# Nanobody mutations against Clostridium MinC

The target is the septum formation inhibitor MinC from Clostridium, possibly a single domain of it. Its site consists of strands and adjoining loops that mix aromatic, aliphatic and charged side chains.

Target sequence: MRRTVRSGQIINYPGNIVIIGDVNAGSEIYADGNIIVLGALKGYAHAGFGGNSKAIVAAFYLQPEILQIANVMTRSPEGSDKPQYPEVARVKGGTIIVEPYLPNKFI

Starting binder, a nanobody numbered sequentially along its chain: QVQLQESGGGLVQPGGSLRLSCAASGSVGRIFWYGWYRQPPGKQREWVATIFSIGVAYYADSVKGRFAISRDNAKNTVYLQMNDLKPEDTAVYYCNALDSRGESWGQGTQVTVSS

Computed backbone of the complex, before any changes:
């Protein structure tokens, strides 16, 4: 998908989704699998929709309103600085952990 | 934060039906999902159902086929239709909702299933 997802837009896909562009605040992304945003993710993102806790969410700038993977969720802390590098979110130990993307760490 | 108020609880015979409502008010923006939870007497609160803004709903196994969750986005209201009620469905029922500021919870409404 090669465009900005604007406020009020909802994307629902029964698989993995890659967005080349920004996902603005007020938008919603649902995917049964992974969500990859080559841009800023600022909206609501729900990966692993339907219960796949192995799904991930990644973005160049991971700044979601709400991030959910399967049935686990987190919010961006208020006043957080803009990320300095791409980040990957995953479920670990029943919580969402956000880590910097490092080449070859996920291959 | 949204404010949530449940209604529709009461006393009902086994096999009967009730419809719960939960109205959202206050600073109501986009609500990503609504949920229903219940707390039976002497037990911990348990999940019942969730409905997402895309209209997809999920249910606890104990209520599948008997309960139906629905939402009316124009009225900022979620419903729980409870059919074929059993004594083990006796609980305080809570709604919750998720928006960009986090989860909000209602005060609860009592449902009692008893002869």
């Amino acid at each position: 998908m090669r465009r900005t997802v604007r406020s009020g837009q909802i994307i629902n896909y029964p698989g993995n989704i890659v967005i080349i562009g920004d996902v603005n605040a007020g938008s919603e992304i649902y995917a049964d699998g992974n969500i990859i945003v080559l841009g800023a993710l600022k909206g609501y993102a729900h990966a692993g929709f339907g219960g796949n806790s192995k799904a991930i969410v990644a973005a160049f700038y991971l700044q979601p309103e709400i991030l959910q993977i399967a049935n686990v969720m987190t919010r961006s802390p208020e006043g957080s600085d803009k990320p300095q590098y791409p980040e990957v979110a995953r479920v670990k130990g029943g919580t969402i952990i956000v880590e910097p993307y490092l080449p070859n760490k996920f291959i | 934060q949204v404010q949530l108020q449940e209604s529709g609880g009461g006393l009902v015979q086994p096999g009967g039906s009730l419809r719960l409502s939960c109205a959202a008010s206050g600073s109501v923006g986009r609500i990503f999902w609504y949920g229903w939870y219940r707390q039976p007497p002497g037990k911990q609160r348990e999940w019942v159902a969730t409905i997402f803004s895309i209209g997809v709903a999920y249910y606890a196994d104990s209520v599948k086929g008997r309960f139906a969750i629905s939402r009316d986005n124009a009225k900022n209201t979620v419903y729980l239709q409870m059919n074929d009620l059993k004594p083990e469905d006796t609980a305080v029922y809570y709604c919750n909702a998720l928006d960009s500021r986090g989860e909000s919870w209602g005060q609860g409404t009592q449902v009692t299933v008893s002869s």

All structures and binding changes here are computed, not measured. Each trial mutates the reference, meaning the best binder so far.

## Trial 1

Problem: Estimate whether p.Glu103Tyr improves, impairs or maintains binding.

Solution: It likely impairs predicted binding. In the binder's CDR3, Glu103 rests against target Met73. An aromatic ring could suit methionine, but the variant has no reliable pose, leaving the loss unexplained. The starting design remains the reference.

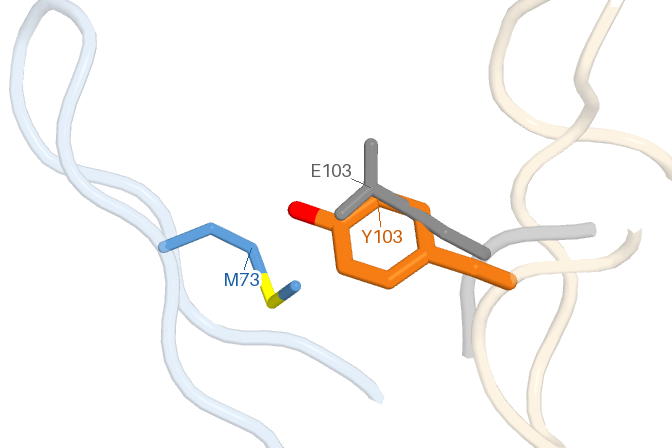
p.Glu103Tyr beside target Met73, with the old side chain gray, the new one orange and target residues blue. Only one of the repeated predictions is pictured each time, with dashes for its possible hydrogen bonds; the text counts only contacts that most of the models share.

## Trial 2

Problem: After p.Phe52Asn, how well does this binder bind?

Solution: Less well, the prediction says. CDR2's Phe52 sits against target Tyr30, His46 and Phe49. Small, polar asparagine may cover these rings poorly in this design, though the variant cannot be placed with confidence.

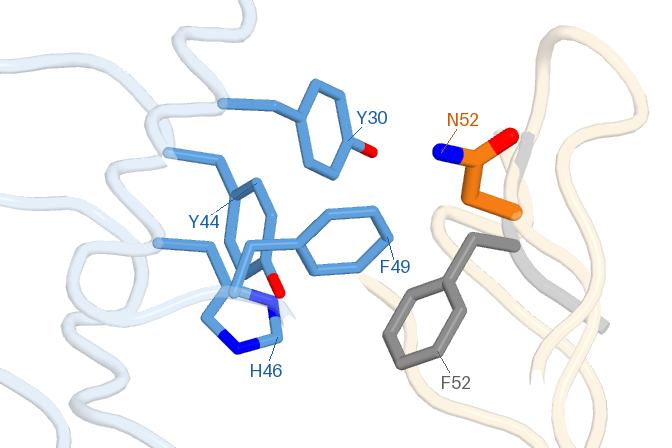
p.Phe52Asn with target Tyr30, Tyr44, His46 and Phe49.

## Trial 3

Problem: Would p.Phe32Met + p.Ile54His bind better or worse than the reference?

Solution: Far worse, as modelled. CDR1's Phe32 lies against target Glu28, Tyr44 and Ile66, and CDR2's Ile54 against target Tyr30 and Phe49. Losing a ring or adding polarity could each disturb this packing, but no dependable pose emerges.

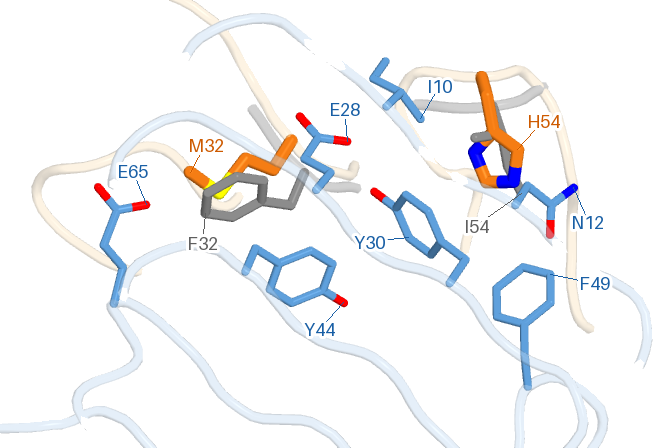
p.Phe32Met + p.Ile54His near target Glu28, Tyr30, Tyr44 and Phe49.

## Trial 4

Problem: What happens to binding in the p.Tyr58Trp variant?

Solution: Predicted binding goes up. CDR2's Tyr58 contacts only target Phe49, whereas tryptophan also reaches His46 and Ala70. The broader ring plausibly covers more of this surface. The variant becomes the reference.

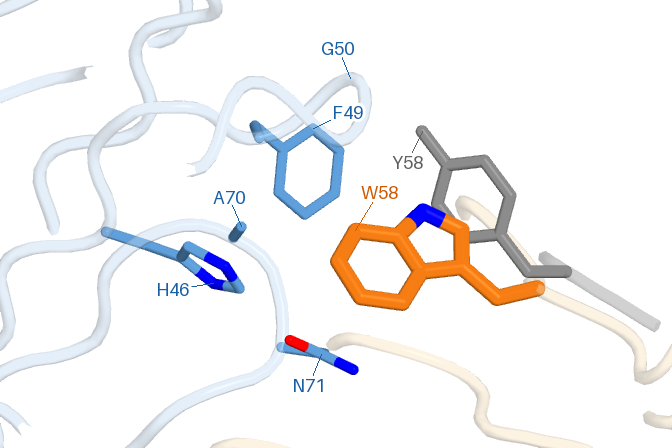
p.Tyr58Trp with target His46, Phe49 and Ala70.

## Trial 5

Problem: What is the expected binding outcome of p.Phe32Pro + p.Trp58Phe?

Solution: Probably greatly diminished binding. Proline removes the ring lying on target Glu28, Tyr44 and Ile66 and constrains CDR1's backbone, while phenylalanine offers target Phe49 and its neighbours less surface. The pose is uncertain, and either mutation could be responsible.

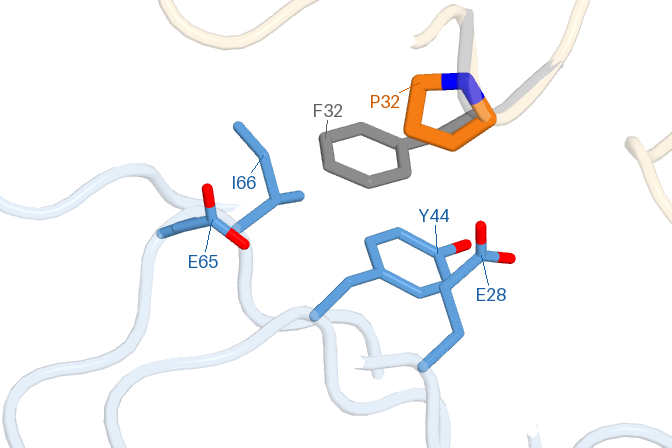
p.Phe32Pro, laid onto the earlier design's pose, near target Glu28, Tyr44 and Ile66.

## Trial 6

Problem: Estimate how p.Trp33Tyr + p.Val56Met affects binding.

Solution: It likely impairs modelled binding. CDR1's Trp33 hydrogen-bonds to target Gln68, which tyrosine merely rests against. In CDR2, methionine keeps valine's contact with target Phe49. The missing hydrogen bond is a plausible cause, though untested alone.

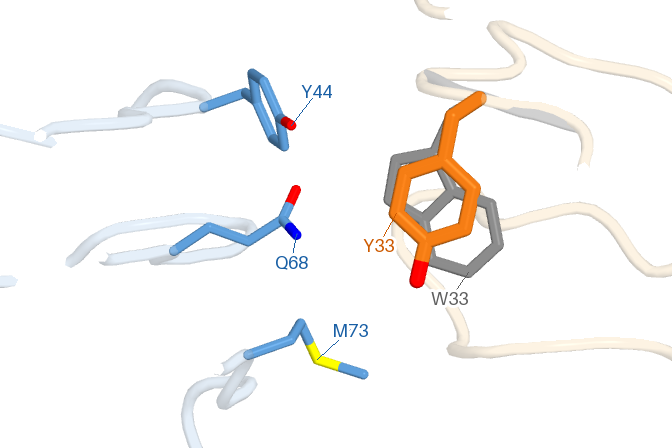
p.Trp33Tyr with target Tyr44, Gln68 and Met73.

## Trial 7

Problem: After p.Arg30Gly + p.Val56Leu, how well does this binder bind?

Solution: Less well than before, by prediction. CDR1's Arg30 forms a salt bridge with target Glu28, while glycine makes no lasting contact. Leucine, like valine, meets target Phe49, so the lost charge pair is the likelier explanation.

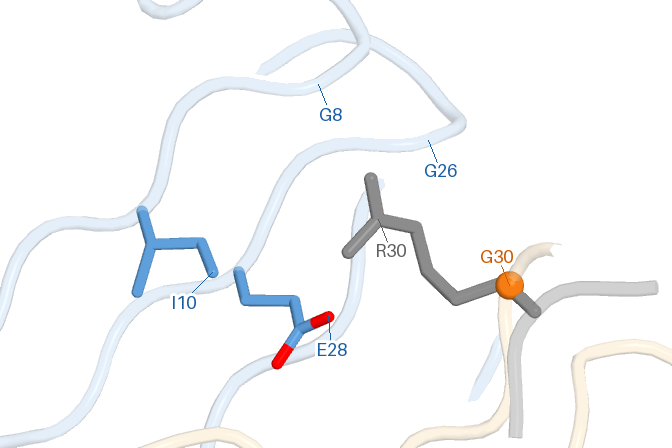
p.Arg30Gly near target Gly26 and Glu28.

## Trial 8

Problem: Would p.Trp33Tyr + p.Phe52Trp bind better or worse than the reference?

Solution: Predicted binding drops sharply. The pair replaces the hydrogen-bond partner of target Gln68 and enlarges the ring beside target Tyr30, His46 and Phe49. Crowding is conceivable, but the variant's placement is too uncertain to tell.

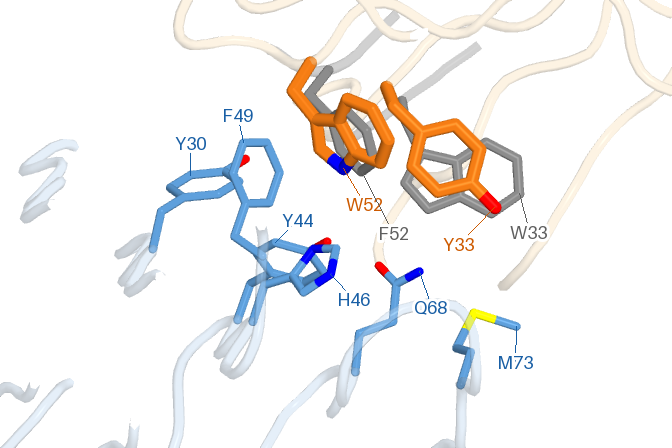
p.Trp33Tyr + p.Phe52Trp with target Tyr30, His46, Phe49 and Gln68.

## Trial 9

Problem: What happens to binding in the p.Ser100Tyr + p.Arg101Tyr variant?

Solution: It is predicted to go down. In CDR3, position 100 still rests on target Glu65, and position 101 still only grazes target Arg75. The rings find no new partners, and the contacts do not explain the decline.

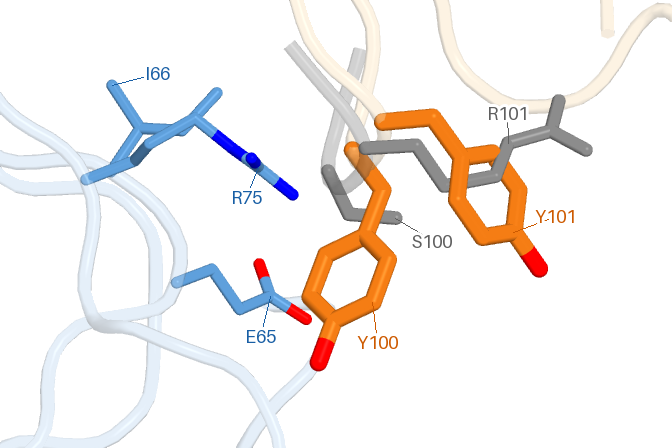
p.Ser100Tyr + p.Arg101Tyr near target Glu65, Ile66 and Arg75.

## Trial 10

Problem: What is the expected binding outcome of p.Ile54Leu + p.Arg101Lys?

Solution: Probably diminished binding. Leucine keeps isoleucine's contact with target Tyr30 but trades Phe49 for Asn12. Lysine, like arginine, scarcely reaches target Arg75. Leucine's different branching may fit less snugly, though the pair hides each mutation's share.

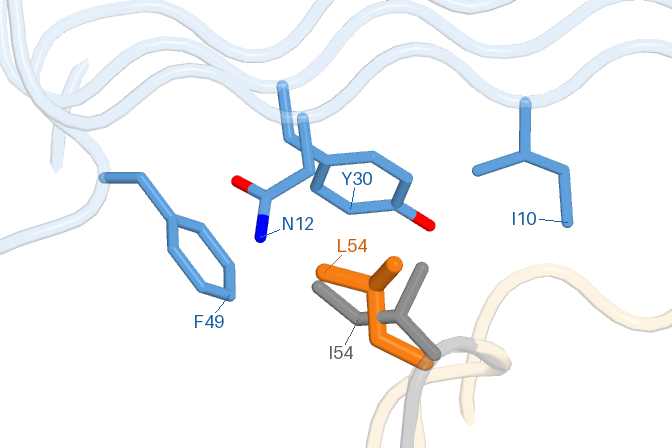
p.Ile54Leu with target Asn12, Tyr30 and Phe49.

## Trial 11

Problem: Estimate how p.Phe32Val + p.Gly102Phe affects binding.

Solution: It likely impairs computed binding. Valine retains target Glu28 and Tyr44 but falls short of Ile66. CDR3's new phenylalanine only brushes target Arg75, as glycine does, and binder Glu103 leaves target Met73. Thinner nonpolar packing may explain the loss.

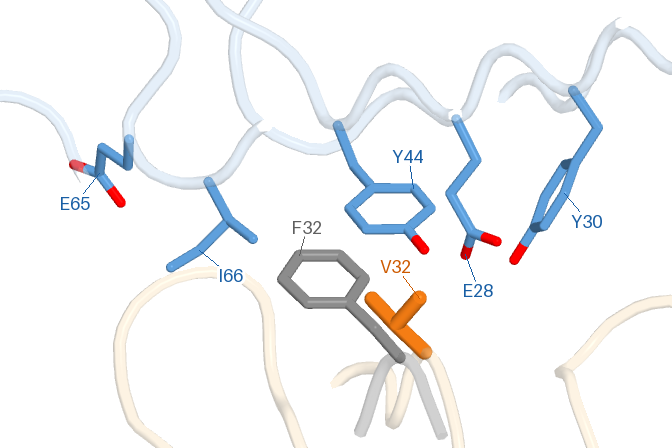
p.Phe32Val with target Glu28, Tyr44 and Ile66.

## Trial 12

Problem: After p.Phe32Tyr + p.Trp33Glu, how well does this binder bind?

Solution: Better, the prediction says. Tyrosine preserves phenylalanine's packing and adds a hydrogen bond to target Glu65. Glutamate hydrogen-bonds to target Gln68, as tryptophan does, and also to Tyr44. Together these polar partnerships seem to outweigh binder Leu98 leaving target Met73. Both mutations enter the reference.

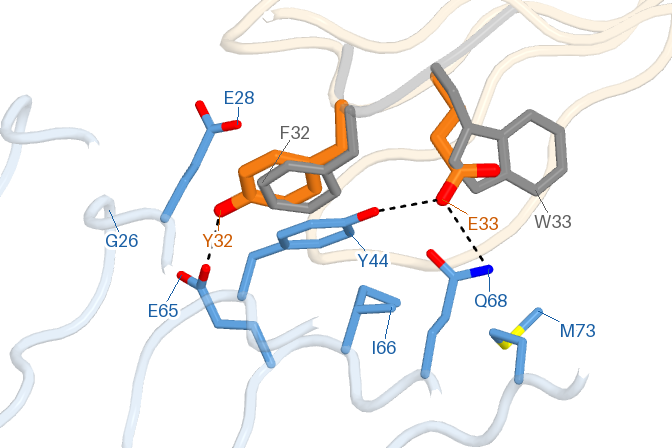
p.Phe32Tyr + p.Trp33Glu with target Tyr44, Glu65, Ile66 and Gln68.

## Trial 13

Problem: Would p.Tyr32Phe + p.Ser53Asp bind better or worse than the reference?

Solution: Far worse, as modelled. CDR2's Ser53 hydrogen-bonds to target Glu28 and Tyr30; aspartate loses those bonds and brings negative charge beside Glu28, probably causing repulsion. Phenylalanine gives up the bond to target Glu65, and binder Glu33 loses its bond to target Tyr44, although binder Leu98 regains target Met73.

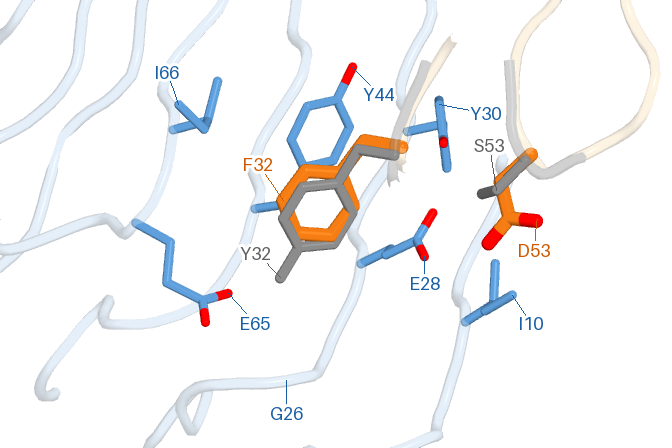
p.Tyr32Phe + p.Ser53Asp with target Glu28, Tyr30 and Glu65.

## Trial 14

Problem: What happens to binding in the p.Glu33Trp + p.Trp58Phe variant?

Solution: Predicted binding falls steeply. Tryptophan at 33 keeps the hydrogen bond to target Gln68 but not to Tyr44. Phenylalanine at 58 keeps target Phe49 and meets Gly50, while losing His46 and Asn71. Either loss could matter, and binder Leu98's return to target Met73 evidently cannot compensate.

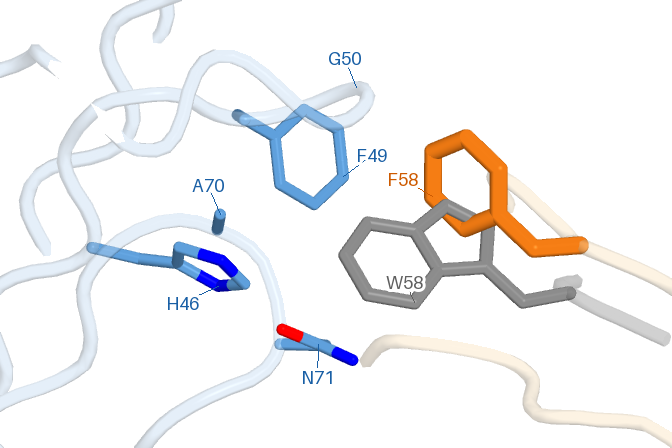
p.Trp58Phe with target His46, Phe49, Gly50 and Asn71.

## Trial 15

Problem: What is the expected binding outcome of p.Glu33Phe + p.Asp99Phe?

Solution: Probably much weaker binding. Phenylalanine at 33 meets target Met73 but cannot replace glutamate's hydrogen bonds to Tyr44 and Gln68. CDR3's position 99, previously skimming target Ile66, now bonds through its backbone to target Arg75, as does binder Gly102. These gains seem a poor exchange for glutamate's bonds.

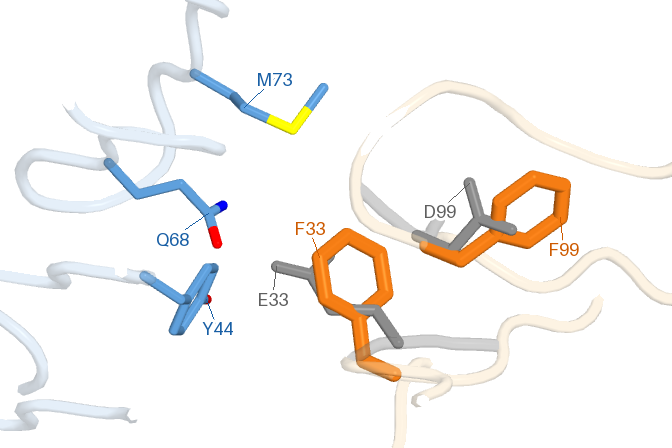
p.Glu33Phe + p.Asp99Phe with target Tyr44, Gln68 and Met73.

## Trial 16

Problem: Estimate how p.Phe52Asn + p.Glu103Tyr affects binding.

Solution: It likely improves predicted binding, and both mutations enter the reference. Asparagine keeps target Tyr30 and Phe49, leaves His46 and hydrogen-bonds to Asn12. Tyrosine settles on target Met73, which glutamate now hardly reaches, and hydrogen-bonds to Gln68.

The interface also shifts: binder Tyr32 gives up target Glu65 and Ile66, and its backbone bonds to target Tyr30, which binder Ser53 releases. Each mutation fares worse alone in the starting design, so the gain may depend on their pairing or on the intervening mutations.

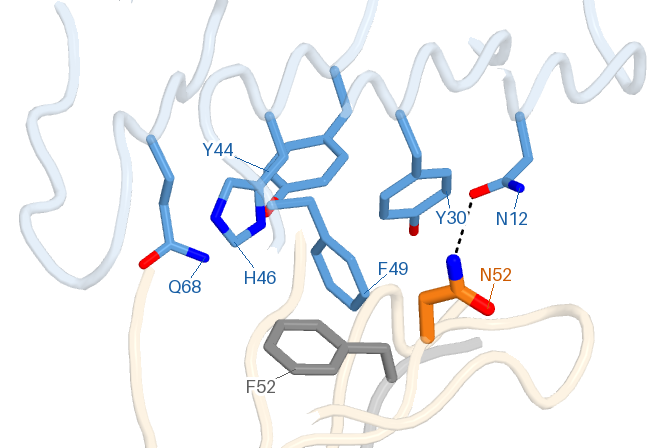
p.Phe52Asn with target Asn12, Tyr30, His46 and Phe49.

## Trial 17

Problem: After p.Trp58Val, how well does this binder bind?

Solution: About as well as before, by prediction, so Trp58 stays. Tryptophan now hydrogen-bonds to the backbone of target Gly50 and covers Gly50, Gly51, Ala70 and Asn71. Valine touches just Phe49 and Gly50. The contacts do not explain the tie, which suggests a large ring is dispensable in this reference.

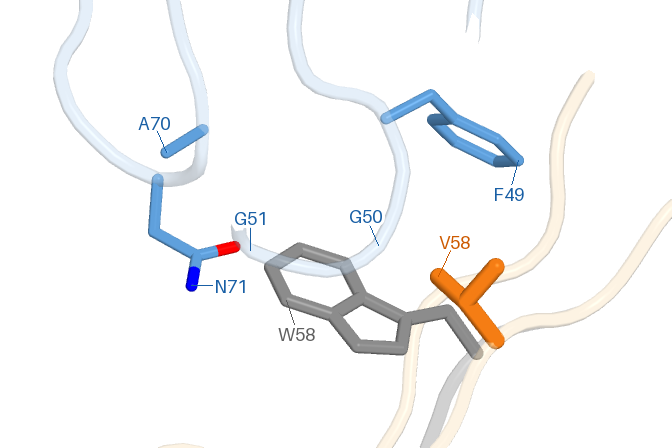
p.Trp58Val with target Phe49, Gly50, Ala70 and Asn71.

## Trial 18

Problem: Would p.Tyr32Trp + p.Tyr103Gln bind better or worse than the reference?

Solution: Better, as modelled, and both mutations are kept. Tryptophan preserves tyrosine's contacts with target Glu28, Tyr44 and Tyr30 and also reaches Ile66. Glutamine stays on target Met73 but drops the hydrogen bond to Gln68. Binder Leu98 moves from target Ile66 and Gln68 to Met73, while binder Arg30 and framework Trp47 gain target Gly8 and Asn71, respectively. Wider packing may explain the improvement, which belongs to the pair.

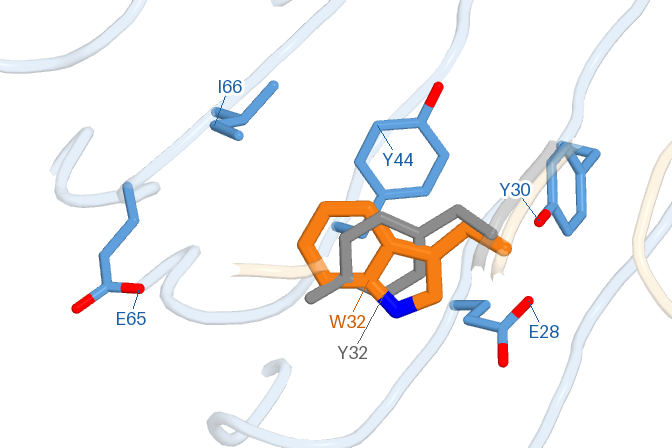
p.Tyr32Trp with target Glu28, Tyr30, Tyr44 and Ile66.

## The resulting design

The best design carries p.Phe32Trp + p.Trp33Glu + p.Phe52Asn + p.Tyr58Trp + p.Glu103Gln. It is predicted to bind far better than the start, with a confidently modelled interface.

Final sequence: QVQLQESGGGLVQPGGSLRLSCAASGSVGRIWEYGWYRQPPGKQREWVATINSIGVAWYADSVKGRFAISRDNAKNTVYLQMNDLKPEDTAVYYCNALDSRGQSWGQGTQVTVSS

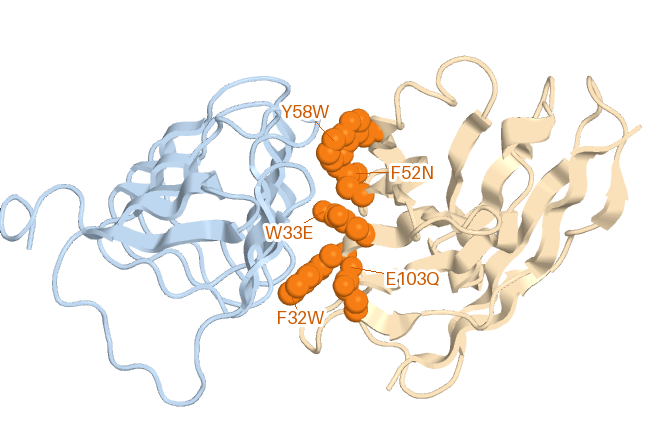
The final complex, with the target pale blue, the binder pale orange and side chains that differ from the start as orange spheres.

## What this target wants

In CDR1, the predictions favor a large aromatic at 32 spanning target Glu28, Tyr44 and Ile66, and glutamate at 33, ultimately hydrogen-bonded to target Tyr44, His46 and Gln68. Target Glu28 appears to suit positive or neutral polar partners, namely binder Arg30 and Ser53.

Around target Phe49 and the nearby loops, they favor nonpolar side chains such as binder Val56 and Trp58, although valine can serve at 58 in a later design. Binder Ile54 is retained, ending against target Ile10 and Asn12. Asparagine at 52, bonded to target Asn12, is favored only in combination. In CDR3, Leu98 and a neutral Gln103 cover target Met73.

The predictions disfavor variants with an acid at 53, glycine at 30, a nonaromatic residue at 32, an aromatic in place of Glu33, or added rings at 99 to 102. These lessons come from paired mutations, so each is an inference that may change with the surrounding design.